Designing a minibinder against competence protein ComN

The target was competence protein ComN from Bacillaceae: MAEIHPYDKYFQYLLPALKSKVEEFRLLNYGTIDIPSLWKYLTVKKWRKPAEDVHVYELVADILSIMPGDYMNYATIEAYRSPNWFEEVNEEELRELLGTKKN

The starting binder was: MSRRERERRRFERVYRQLDILVELVEEKLEEIRESKDGDEDDEEYERAEEMAEMFKDQLEILRIVFENGDGDVVEVFEIIEEHAKRVARLF

Predicted complex (target, then binder):
Amino acid sequence: MAEIHPYDKYFQYLLPALKSKVEEFRLLNYGTIDIPSLWKYLTVKKWRKPAEDVHVYELVADILSIMPGDYMNYATIEAYRSPNWFEEVNEEELRELLGTKKN
Amino acid sequence: MSRRERERRRFERVYRQLDILVELVEEKLEEIRESKDGDEDDEEYERAEEMAEMFKDQLEILRIVFENGDGDVVEVFEIIEEHAKRVARLF
């Protein structure tokens, strides 16, 4: 169902790290993300040029080191790429997407 | 001390710290259940549940990284340890 990425075979090994990052976002009030969205961010942006000789600990470090601001910037840009964002975006939705004023 | 022995000692230390954090959070969850008296307790309970789940996920990460260790795994152990300490202070 998802696009094919060379690191897809590591997904099950990495699942605890993905869960931990999602939990971190909730605990630190950076909003709610889900694992498919986080995985898309990693495979599309962070791992655009996957290495042939990668180790699990390197992938874990990449996941755990994600800066919430970098993910939120990516998520904002992806929202603007939606075909219908002009017709359905309102001020409240835009504020939530940008993650401002919730601290 | 060999590299692998240092890695094992660091793994065991961080693992023990996370184990203790899980125990402390679960003890807090029991206290909240026993003294629950309003909506504020629901938010506190929810946050504690999330924290316990995160520490348990980090225990699993430690095992995976140690068992598949090839290269500089100590950096990952240190990232986990620092992150756990920061999160524990939220509680």

All structures and effects on binding described here were computed, not measured.

1. E50D, in the binder's second helix, left predicted affinity about the same. Glu50 had formed a salt bridge with target Arg26 and lain against Glu23 and Leu27. The shorter aspartate drew away from the like-charged Glu23 but kept the bridge and the Leu27 contact, which probably sufficed. The starting design remained the template, the best design so far.

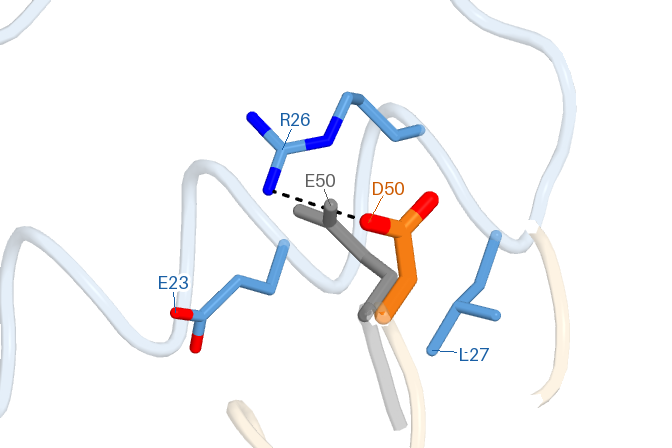
E50D, with the old side chain gray, the new one orange, and target Glu23, Arg26 and Leu27 blue. Each close-up shows one of several predicted models, with close polar atoms joined by dashes; only those that persist from model to model count as bonds in the text.

2. D70E, in the loop between the binder's second and third helices, was neutral in the calculation. Both acids rested against target His55, so the extra methylene seemed to add little. Asp70 stayed.

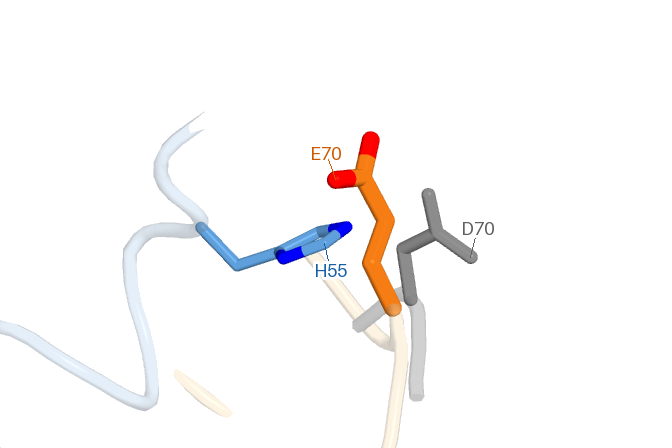
D70E beside target His55.

3. E50R gave a predicted loss. Reversing the charge created a salt bridge with target Glu23, but placed a positive group beside Arg26 and gave up the contact with Leu27. Since aspartate had been tolerated, an acid paired with Arg26 appeared to suit this position better.

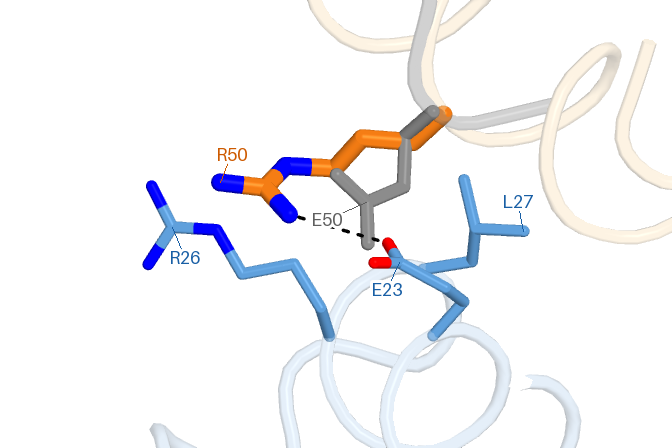
E50R with target Glu23, Arg26 and Leu27.

4. Q58R, in the second helix, was disfavored by the calculation. Glutamine had only grazed target Ser20, whereas arginine hydrogen-bonded to it and formed a salt bridge with Glu24. However, binder Met54 lost contact with Ser20, and binder Asp57 shifted from target Lys19 to Ser20. These rearrangements may have outweighed the new bonds.

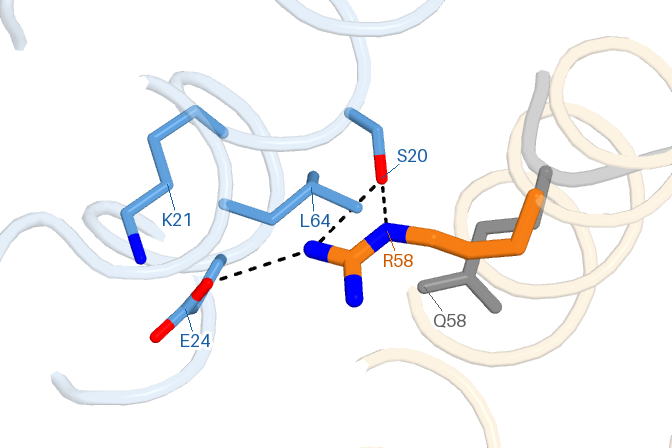
Q58R among target Ser20, Lys21, Glu24 and Leu64.

5. V73T, in the third helix, made no appreciable difference to the modelled interface. Threonine resembles valine in shape and leaned on target Tyr57 just as valine had, with no evident benefit from its hydroxyl. The template kept Val73.

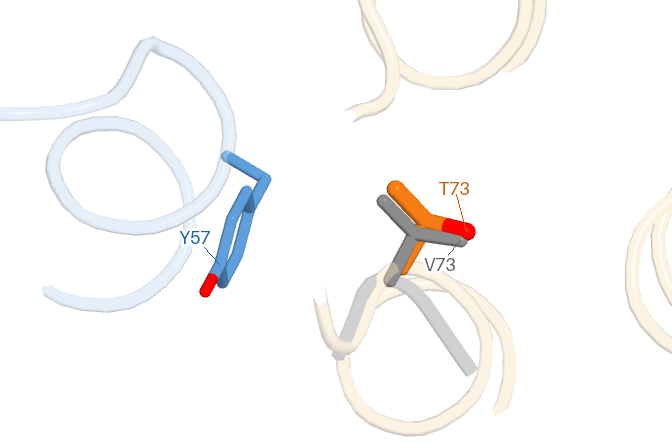
V73T next to target Tyr57.

6. G71F, in the loop, produced a large predicted loss. Glycine had lain at the fringe of target Tyr57. The variant could not be placed reliably on the target, so its contacts offered no explanation. Glycine permits backbone angles that other residues resist, and the loop may have needed that freedom.

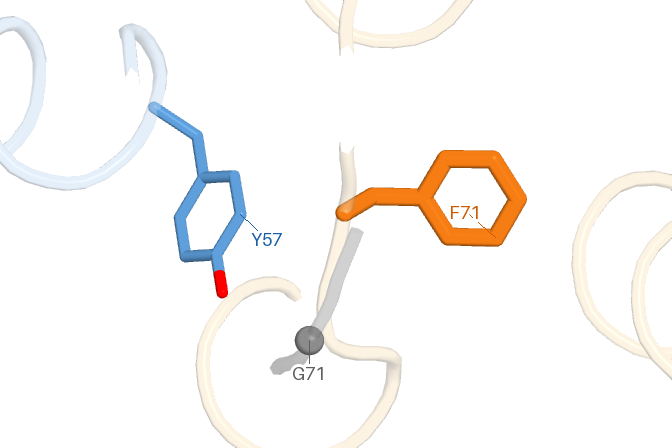
G71F with target Tyr57.

7. M54F, in the second helix, was expected to enhance affinity. Like methionine, phenylalanine touched target Ser20, Glu23, Glu24 and Leu27, but its broad, rigid ring plausibly covered their nonpolar parts better. Nearby, binder Gln58 gained a hydrogen bond to Ser20 and binder Asp57 settled against the same serine, although binder Glu53 came close to the like-charged Glu23. This variant became the template.

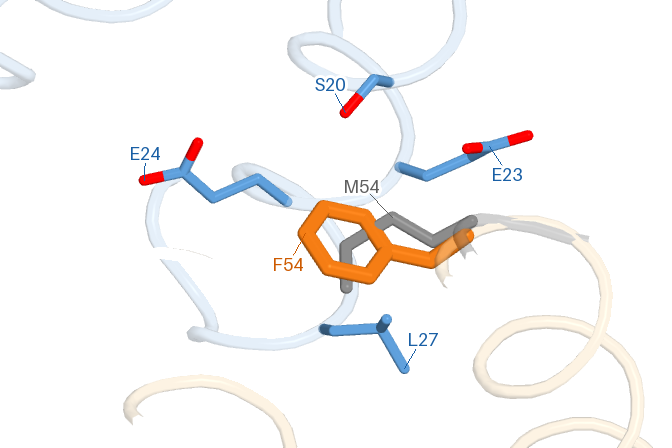
M54F among target Ser20, Glu23, Glu24 and Leu27.

8. With I64M, in the second helix, the modelled interface deteriorated. Isoleucine had sat against target Pro16; methionine reached target Val56 instead, and binder Asp57 parted from Ser20. A compact, branched side chain on the proline ring seemed preferable to a flexible one extending elsewhere.

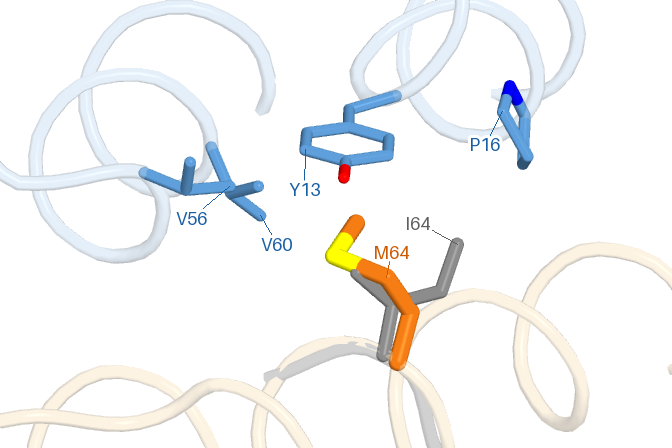
I64M with target Tyr13, Pro16, Val56 and Val60.

9. The predicted effect of D70M was negative. In this template, aspartate only skimmed target His55 and Tyr57, and methionine did no more, while binder Asp57 again left Ser20. The contacts explained little, though the earlier tolerance of glutamate suggested that this loop position preferred an acid to a largely unpartnered hydrophobic group.

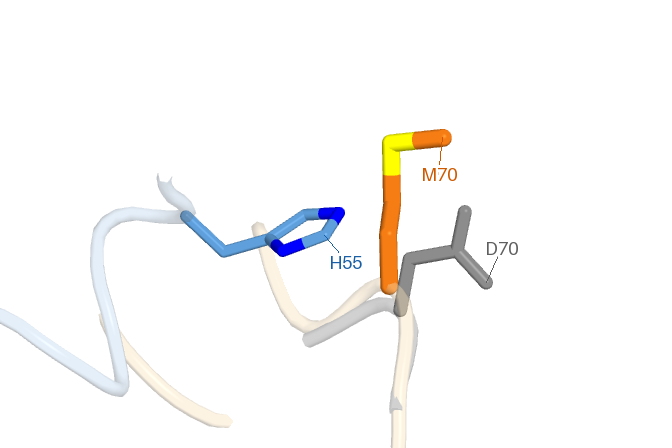
D70M near target His55.

10. G71N was expected to reduce affinity. The new residue made a backbone hydrogen bond with target Tyr57, which glycine had scarcely reached, and binder Val65 also met that tyrosine. Yet binder Phe54 lost target Glu24, and binder Asp57 lost Ser20. Replacing the glycine may have reshaped the loop and altered how the second helix sat.

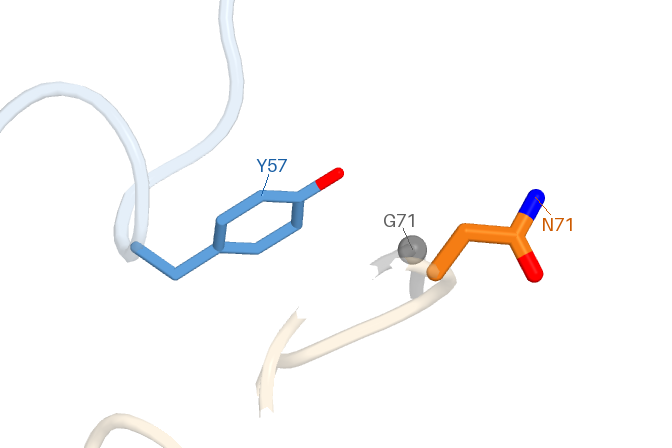
G71N beside target Tyr57.

11. The calculation disfavored D57Y, in the second helix. Aspartate had touched target Ser20 and lain near the negative Glu23; tyrosine removed that repulsion and spread over Lys19, Ser20 and Glu23. The cost apparently arose elsewhere, perhaps from accommodating the ring: binder Met51 and Ile79 lost target Leu27 and Ala61, respectively, and binder Arg86 lost its salt bridge with Glu24.

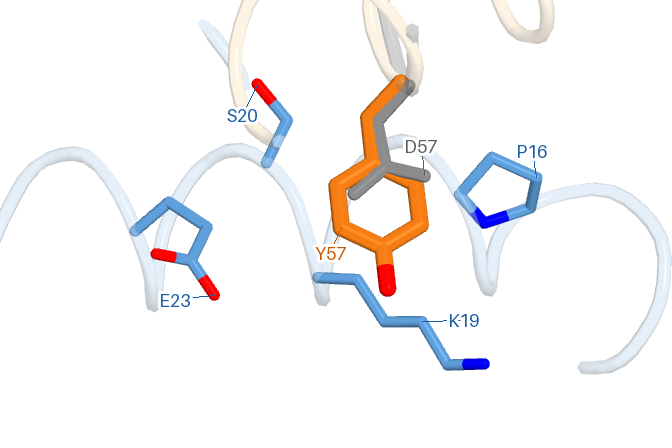
D57Y with target Pro16, Lys19, Ser20 and Glu23.

12. D72E, in the loop, brought neither a predicted gain nor a loss. Both side chains made only marginal contact with target Tyr57, so lengthening the acid presumably had little to act on. Asp72 was retained.

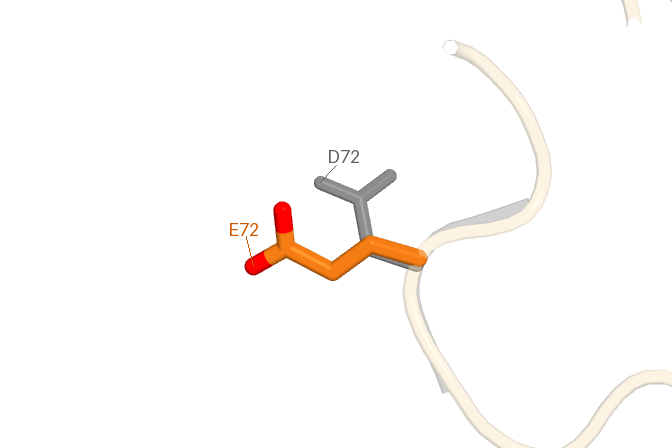
D72E, with no target residue near enough to be drawn.

13. With V65Y, in the second helix, the modelled interface deteriorated sharply. Valine had nestled against target Val60. Tyrosine kept that contact, added target Val56 and hydrogen-bonded to the backbone of Tyr13. Farther along the helix, however, binder Phe54 lost Ser20 and Glu23, and binder Asp57 lost Ser20, suggesting that the larger residue acted as a wedge.

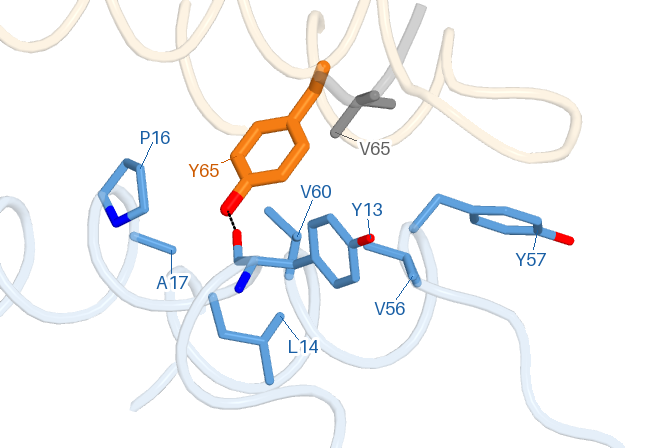
V65Y among target residues including Tyr13, Val56 and Val60.

14. E53S, in the second helix, yielded a predicted gain. Glu53 had held its negative charge close to target Glu23, whereas the small, neutral serine offered that carboxylate a hydrogen bond. Exchanging repulsion for attraction was the likely cause, and the substitution joined M54F in the template.

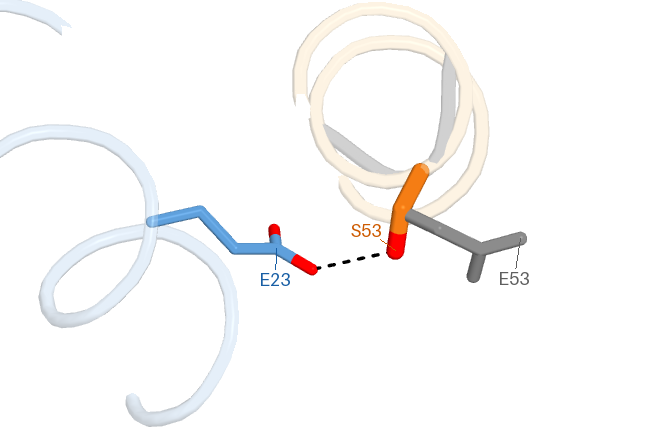
E53S beside target Glu23.

15. E60F, in the second helix, was strongly disfavored by the calculation. Both glutamate and phenylalanine contacted target Pro16, but with the ring present, binder Ile64 lost that proline, binder Ile61 lost target Leu64, and binder Asp57 lost Ser20. The added bulk seemed to displace neighboring contacts without finding a new partner.

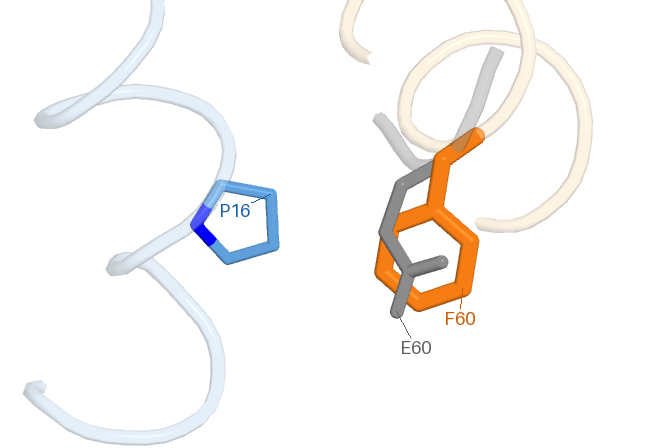
E60F next to target Pro16.

16. For H83R, in the third helix, the predicted effect was positive. In the template, histidine had touched target Leu64 and hydrogen-bonded to its backbone. Arginine still lay against Leu64, but formed a salt bridge with Glu24 and hydrogen bonds to the side chain and backbone of Ser20. Binder Val87 also met target Leu27. These gains apparently outweighed the nearby positive charge of target Lys21 and the contacts that binder Asp57 and Arg86 lost with Ser20 and Leu28, respectively. The substitution was kept.

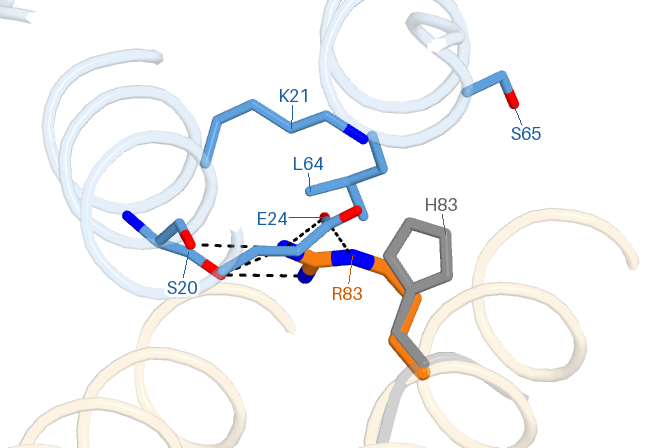
H83R among target Ser20, Lys21, Glu24, Leu64 and Ser65.

The best design combined E53S, M54F and H83R, with a confidently modelled interface and a large predicted gain over the start: MSRRERERRRFERVYRQLDILVELVEEKLEEIRESKDGDEDDEEYERAEEMASFFKDQLEILRIVFENGDGDVVEVFEIIEERAKRVARLF

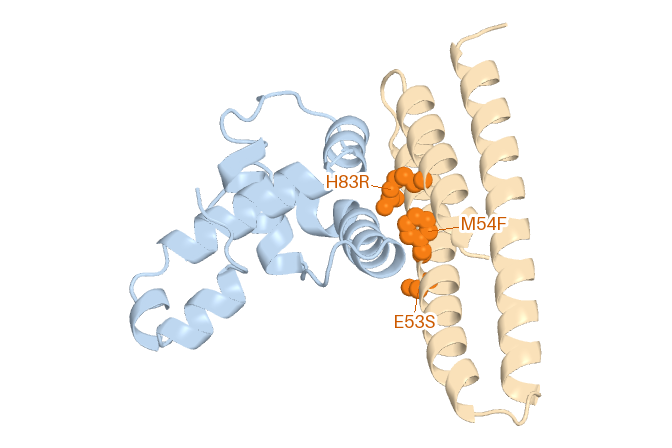
The final complex, with the target pale blue, the binder pale orange and the substituted side chains as orange spheres.

The predictions favored a binder whose second and third helices laid nonpolar side chains along ComN. Binder Phe54 supplied an aromatic ring against target Glu23, Glu24 and Leu27, with binder Met51, Val87 and Leu90 also gathered around Leu27. Binder Ile61, Ile64 and Val65 provided compact packing across target Pro16, Ala17 and Val60, while binder Val73, Val76 and Ile79 covered target Tyr57, Ala61 and Leu64.

Among the binder's polar positions, the calculation preferred an acid at 50 for target Arg26, a small neutral hydrogen-bond donor at 53 for Glu23, glutamine over arginine at 58 for Ser20, and arginine at 83 for Ser20 and Glu24. It disfavored aromatic bulk at binder positions 57, 60 and 65, methionine at 64 or 70, arginine at 50, and both replacements of Gly71. New local contacts often brought a predicted loss when packing elsewhere gave way.